The binder in this run, a nanobody, covered a stretch of β-strands and the neighbouring helices on a helix-turn-helix type 11 domain-containing protein from Candidatus Woesearchaeota. That surface mixes exposed hydrophobic side chains with lysines and arginines.

Target: MGQRDIIDFLKRSRSKWFNASEIASKLNLSVGSVLACLRRLRKSKLIDFRSQMTKAGMVYKNVFVYKFRKPK

Starting nanobody: QVQLQESGGGLVQAGGSLRLSCTYSGQTSSIQFMGWFRQAPGKERETVATIITGEGIIQYADAVKGRFTISRDNAKDTVYLEMNSLKPEDTAVYYCASSDNVDETIVELNWGQGTQVTVSS

Predicted complex (target, then binder):
């Protein structure tokens, strides 16, 4: 149920990258459940995954972002 | 703990090529994510190229697609960044970084010390 909702959300915005907190907020799901679903979707190669840098104060941190993977 | 050491930086003419190396050591079996990042003077640090070690998923920043290639040699515990068709805009300190975890919203990476790449026109 949550996994399908995440896939459908990403398909609707297939040109954009989202972090897990954004997905959770848009779908009214917990961040933890979204992360678990994203892990399964990543391992099934149904989504793309990449690093995006962000700065918290003087420290650079990595945010993982996700996008619908076009089959073919 | 994982230790990262970059090498291969230098001065190169525009249109030239350079290969960066990142040798990793320590508890390397726990690494799930490795990547190359860069920071130009006055700019924020940005992702250049990444690899998910288990799945082999590779991603590139749009600015380097088609010109840069990330690769990994497990036998040598080394990740490479092959940079071709270099532009002055590629001038930056290049950092290698790793993470043992890709299943978090935000992680702190384990950073190397950086290697300078300077592209002259």
């Amino acid at each position: 149920m949550g996994q399908r909702d995440i896939i459908d959300f990403l398909k609707r915005s297939r040109s954009k990258w989202f972090n897990a907190s954004e997905i959770a907020s848009k779908l009214n799901l917990s961040v933890g459940s979204v992360l678990a679903c994203l892990r399964r979707l990543r391992k099934s190669k149904l989504i793309d995954f990449r690093s995006q840098m962000t700065k918290a104060g003087m420290v650079y941190k990595n945010v993982f972002v996700y996008k619908f993977r076009k089959p073919k | 703990q994982v230790q990262l050491q970059e090498s291969g930086g230098g001065l190169v003419q525009a249109g030239g090529s350079l290969r960066l190396s990142c040798t990793y050591s320590g508890q390397t079996s726990s690494i799930q994510f490795m990547g190359w990042f860069r920071q130009a003077p006055g700019k924020e640090r940005e992702t250049v190229a990444t690899i998910i070690t288990g799945e082999g998923i590779i991603q590139y920043a749009d600015a380097v697609k088609g010109r840069f290639t990330i690769s990994r040699d497990n036998a040598k515990d080394t990740v490479y960044l092959e940079m071709n068709s270099l532009k002055p805009e590629d001038t930056a300190v290049y950092y290698c970084a790793s993470s043992d975890n890709v299943d978090e919203t935000i992680v702190e990476l384990n950073w190397g010390q950086g290697t300078q790449v300077t592209v002259s026109s």

Numbering is sequential along each chain, with no antibody scheme applied. All structures and outcomes here were computed, and none was tested experimentally. Each variant was built on and compared with the template, the best design up to that point.

V107T changed a CDR3 valine that lay against target N62 and F64 and formed a backbone hydrogen bond with N62. The variant ranked higher and became the template. Threonine kept that bond but lost the side-chain packing, while binder F33, I52 and I57 gained contacts. The net benefit had no obvious single cause.

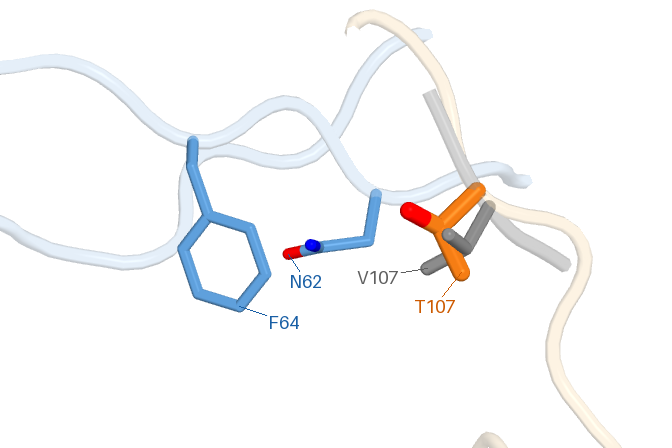
V107T beside target N62 and F64, with the old side chain gray, the new one orange and target residues blue. Dashes in these pictures mark polar contacts in a single prediction; some don't hold up in repeat predictions, and the text doesn't count them.

L109Q replaced a CDR3 leucine resting on target N62. It scored about level with the template and was not kept. Glutamine reached target K61 and N62 and hydrogen-bonded to the N62 backbone, but losses elsewhere, including a salt bridge from binder D103, may have offset this.

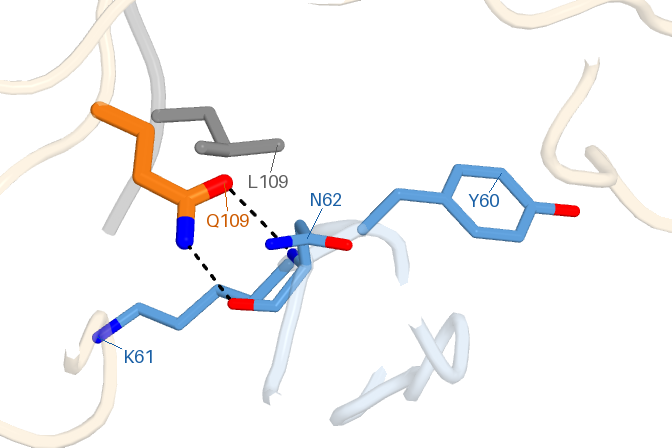
L109Q near target Y60, K61 and N62, with the old binder laid onto the new pose.

E55Q, V102D and T107S came together. In CDR2, E55 had formed salt bridges with target R42 and K43; in CDR3, V102 had touched target F64 and T107 had bonded to N62. The combination ranked far lower. D102 paired with target R39, but Q55 and S107 hardly made contact. Losing both salt bridges and the backbone bond probably hurt, though the replacements could not be judged separately.

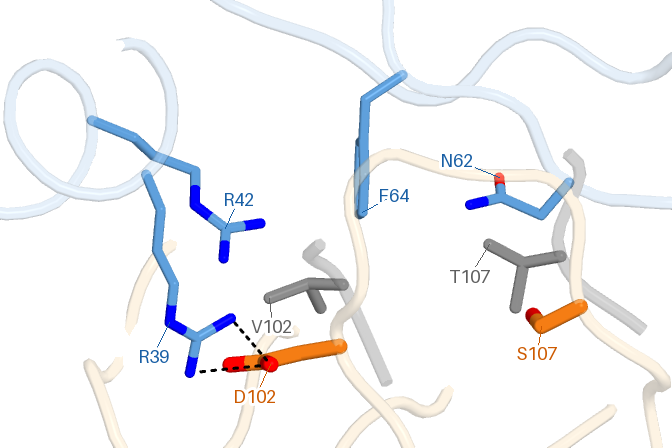
V102D and T107S with target R39, R42, N62 and F64.

F33Y added a hydroxyl to the CDR1 ring that sat against target N62 and F64. This was predicted to impair binding severely. Tyrosine hydrogen-bonded to target S51 and still met F64, but left N62, and binder I52 lost F64. Accommodating the hydroxyl may have disturbed the surrounding packing.

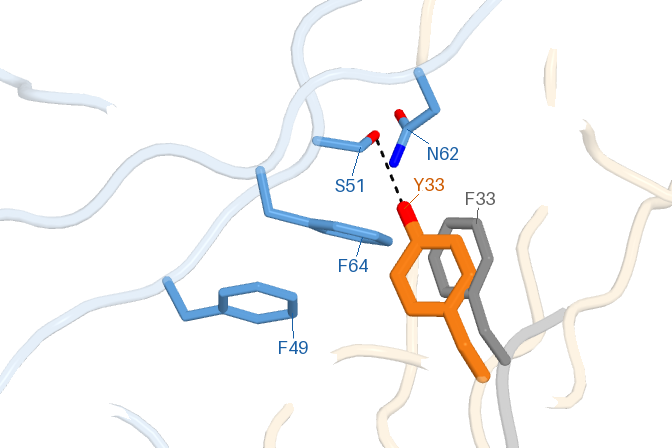
F33Y among target F49, S51, N62 and F64.

The next variant combined F33D, D103E and L109T. F33 had touched target N62 and F64, L109 had touched N62, and CDR3's D103 had paired with target R39 and R42. It scored far below the template. No reliable binding arrangement emerged, so there were no new contacts to interpret. A charge beside target F64 was one plausible liability.

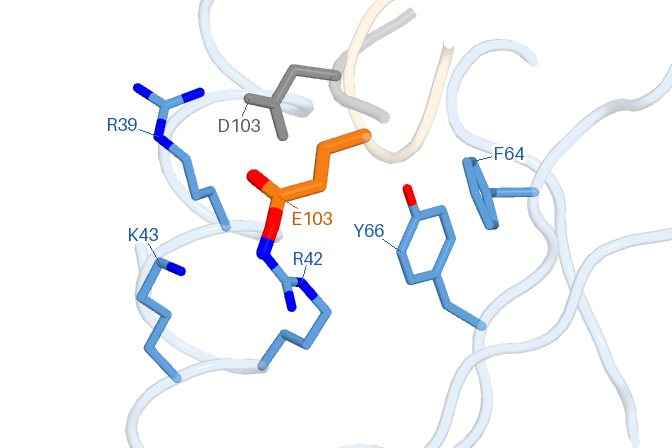
D103E with target R39, R42, K43, F64 and Y66.

F33L exchanged the same ring, with its contacts to target N62 and F64, for an aliphatic side chain. The design ranked lower. Leucine retained only F64, and binder I52 again lost its contact with that residue, suggesting that phenylalanine filled this space better in this template.

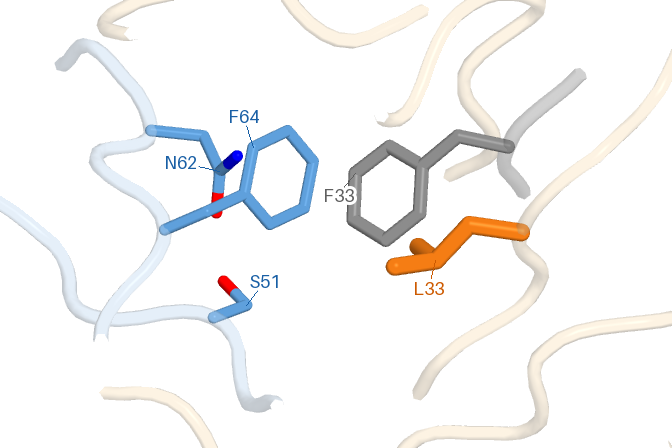
F33L near target S51, N62 and F64.

E108F replaced a CDR3 glutamate that both leaned on target K61 and formed a salt bridge with it. The replacement was predicted to impair binding. Phenylalanine still lay along the lysine but could not pair with its charge, the likely cost.

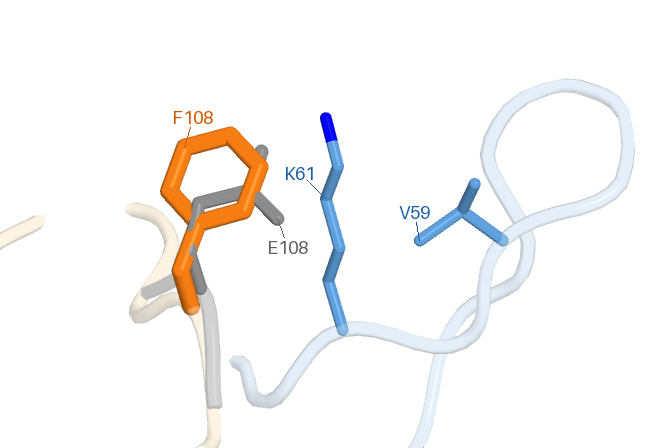
E108F beside target V59 and K61.

I52H, I106T and L109T made three hydrophobic positions more polar. CDR2's I52 had contacted target F49 and F64, CDR3's I106 target K61 and V63, and L109 target N62. The variant ranked far lower, and the complex could not be modelled with confidence. Removing so much nonpolar surface at once may have been responsible.

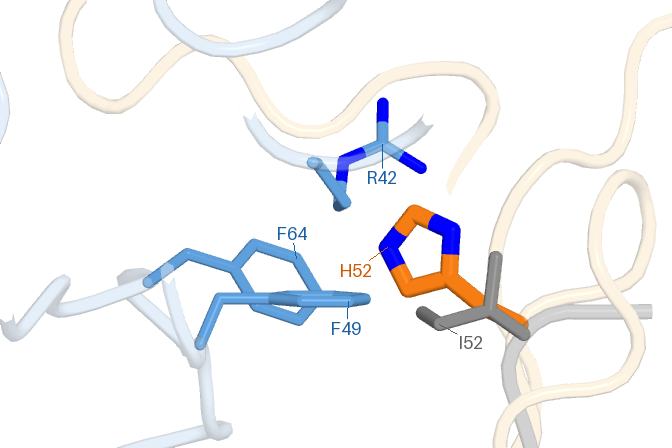
I52H with target R42, F49 and F64.

I106Q altered only the isoleucine lying against target K61 and V63. The ranking was essentially unchanged, and the template stayed. Glutamine kept both contacts, so the position apparently tolerated a polar tip, although binder E108 lost its salt bridge.

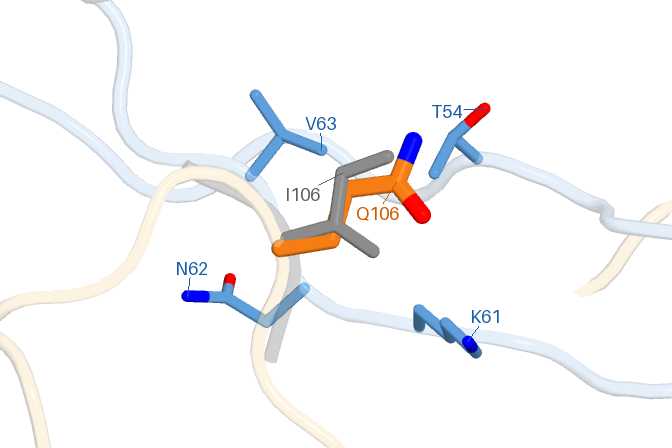
I106Q among target T54, K61, N62 and V63.

T107I revisited the threonine held by a backbone bond to target N62. It scored above the template and took its place. Isoleucine preserved the bond and restored packing against target N62 and F64, while framework W111 gained a hydrogen bond to the target Y60 backbone. The larger side chain may have fitted better, but hydrophobicity alone could not be the explanation, since threonine had beaten valine.

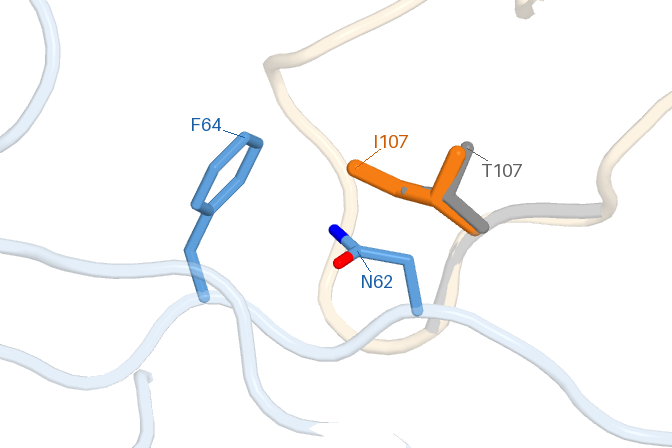
T107I beside target N62 and F64.

T50I and T105D changed two threonines at the margins of contact: T50 in CDR2 grazed target S51, and T105 in CDR3 hovered near target A20 and S21, among others. The pair was predicted to improve binding, and both were carried forward. I50 settled against target S51 and F64. D105 hydrogen-bonded to the backbone of target A20 and S21 and to the S21 side chain, as suits a carboxylate near the start of a helix. Either or both could have supplied the gain.

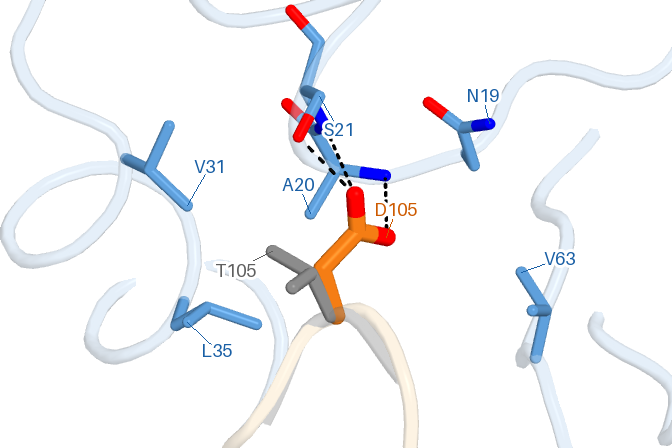
T105D with target N19, A20, S21, V31, L35 and V63.

E108D shortened the acid paired with target K61. It scored much the same, so glutamate stayed. Aspartate maintained both the packing and the salt bridge, suggesting that charge mattered more here than length.

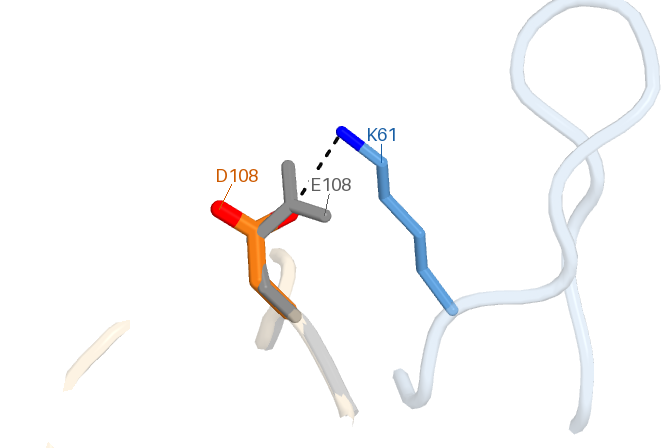
E108D beside target K61.

T53V changed a CDR2 residue with no persistent target contact. The ranking hardly moved and the replacement was dropped. Valine also stayed clear of the target, which probably explained the indifference.

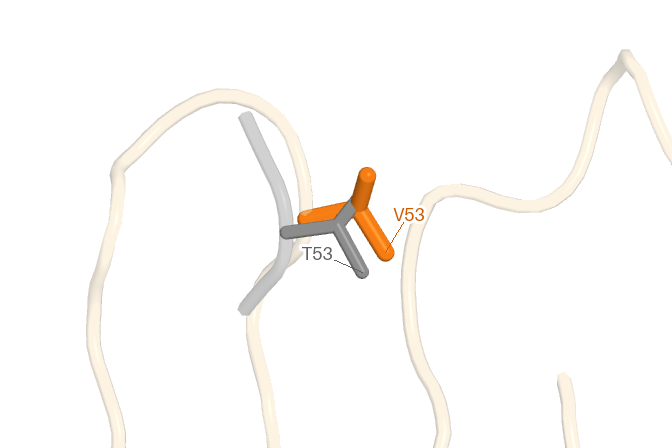
T53V, with no target residue close enough to draw.

L109N replaced the leucine that by now touched both target K61 and N62. This variant scored far below the template. Asparagine only brushed target M53 and N62, and binder D105 lost a hydrogen bond. Since glutamine had been tolerated earlier, insufficient reach seemed a better explanation than polarity alone.

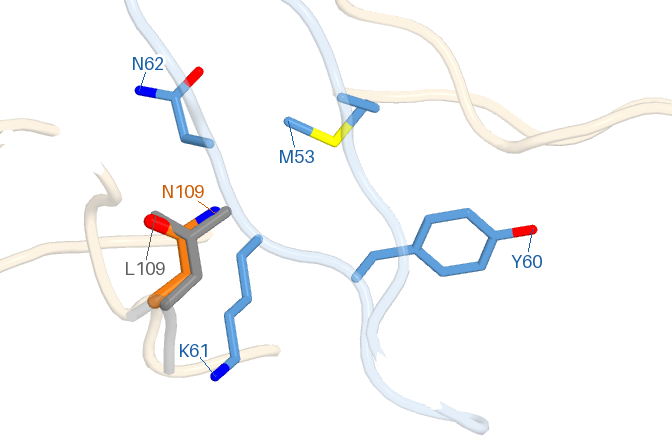
L109N near target M53, Y60, K61 and N62.

L109T, this time alone, removed the same leucine from target K61 and N62. It ranked lower. Threonine hydrogen-bonded to the N62 backbone but lost the packing, and binder I50 and D105 each lost a contact. Again, a short side chain seemed unable to cover this spot.

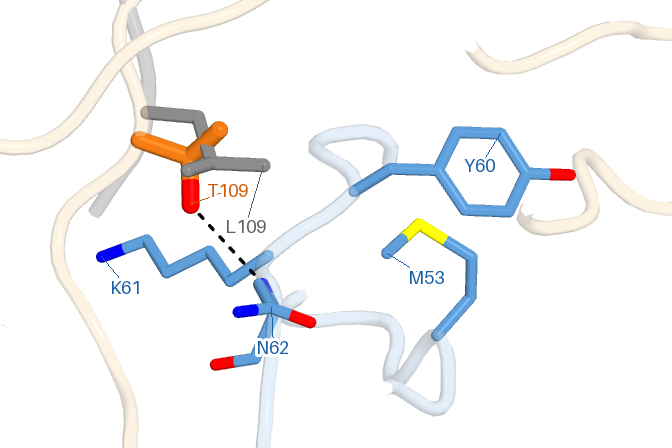
L109T near target M53, Y60, K61 and N62.

F33L, E104K and I106V were then combined. F33 had contacted target N62 and F64, CDR3's E104 had skimmed target L35, and I106 had rested on target K61. The variant scored above the template and replaced it. L33 scarcely reached F64, K104 remained marginal and V106 kept K61, so the contacts did not explain the gain. F33L had been unfavorable alone; perhaps I50 and I107, now covering F64, made the ring dispensable.

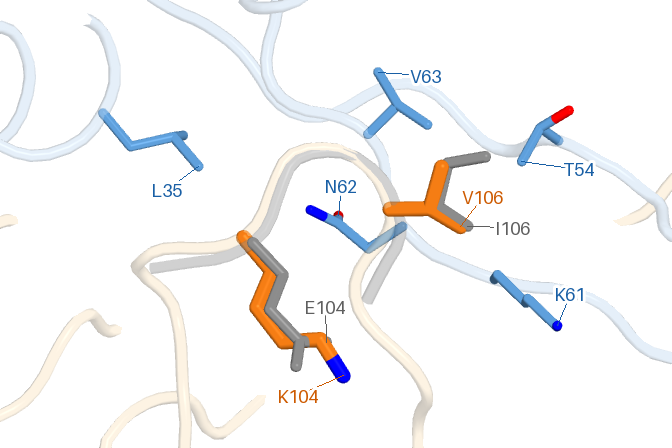
I106V and E104K with target L35, T54, K61, N62 and V63.

Q59L and D105Y replaced two hydrogen-bonding residues. Q59 in CDR2 had touched target F49 and bonded to its backbone, while D105 had bonded to target A20 and S21. The result ranked about even and was not adopted. L59 lay against target F49 and R50, and Y105 bonded to target N19 while touching S21 and V63. The added packing may have balanced the lost polar contacts, which included binder D103's salt bridge to target R39.

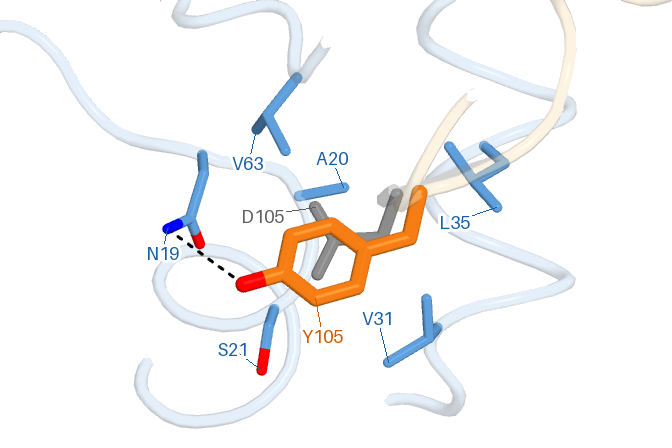
D105Y with target N19, A20, S21, V31, L35 and V63.

The best design overall carried F33L, T50I, E104K, T105D, I106V and V107I. It ranked far higher than the starting nanobody, with a confidently predicted interface.

Final nanobody: QVQLQESGGGLVQAGGSLRLSCTYSGQTSSIQLMGWFRQAPGKERETVAIIITGEGIIQYADAVKGRFTISRDNAKDTVYLEMNSLKPEDTAVYYCASSDNVDKDVIELNWGQGTQVTVSS

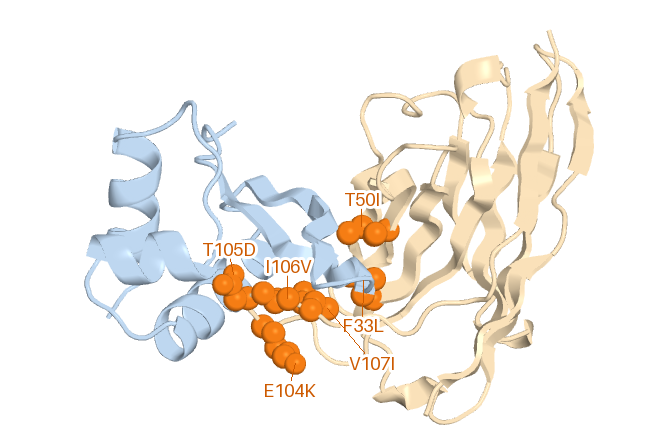
The final complex, with the target pale blue, the binder pale orange and side chains changed from the start as orange spheres.

On this target, the predictions favored hydrophobic cover over F49 and F64, supplied by binder I50, I52, I57, V102 and I107. Residue 107 also bonded backbone to backbone with target N62, and isoleucine did best there. Binder 109 preferred a side chain with the reach of leucine or glutamine. The framework, which was never varied, held target M53 and Y60 through residues including F37, R45 and W111.

Around that core, the favored designs placed acids opposite basic residues: binder E55 and D103 at target R39 and R42, E44 at target K55, and either acid at binder 108 for target K61. Binder D105 suited the helix start at target A20 and S21, though a variant with tyrosine there did about as well, and position 106 accepted some variety. The predictions argued against short polar residues at binder 109, tyrosine at 33, losing the charge at 108, and stripping several hydrophobic contacts at once. A new hydrogen bond was often not enough when it came at the expense of packing.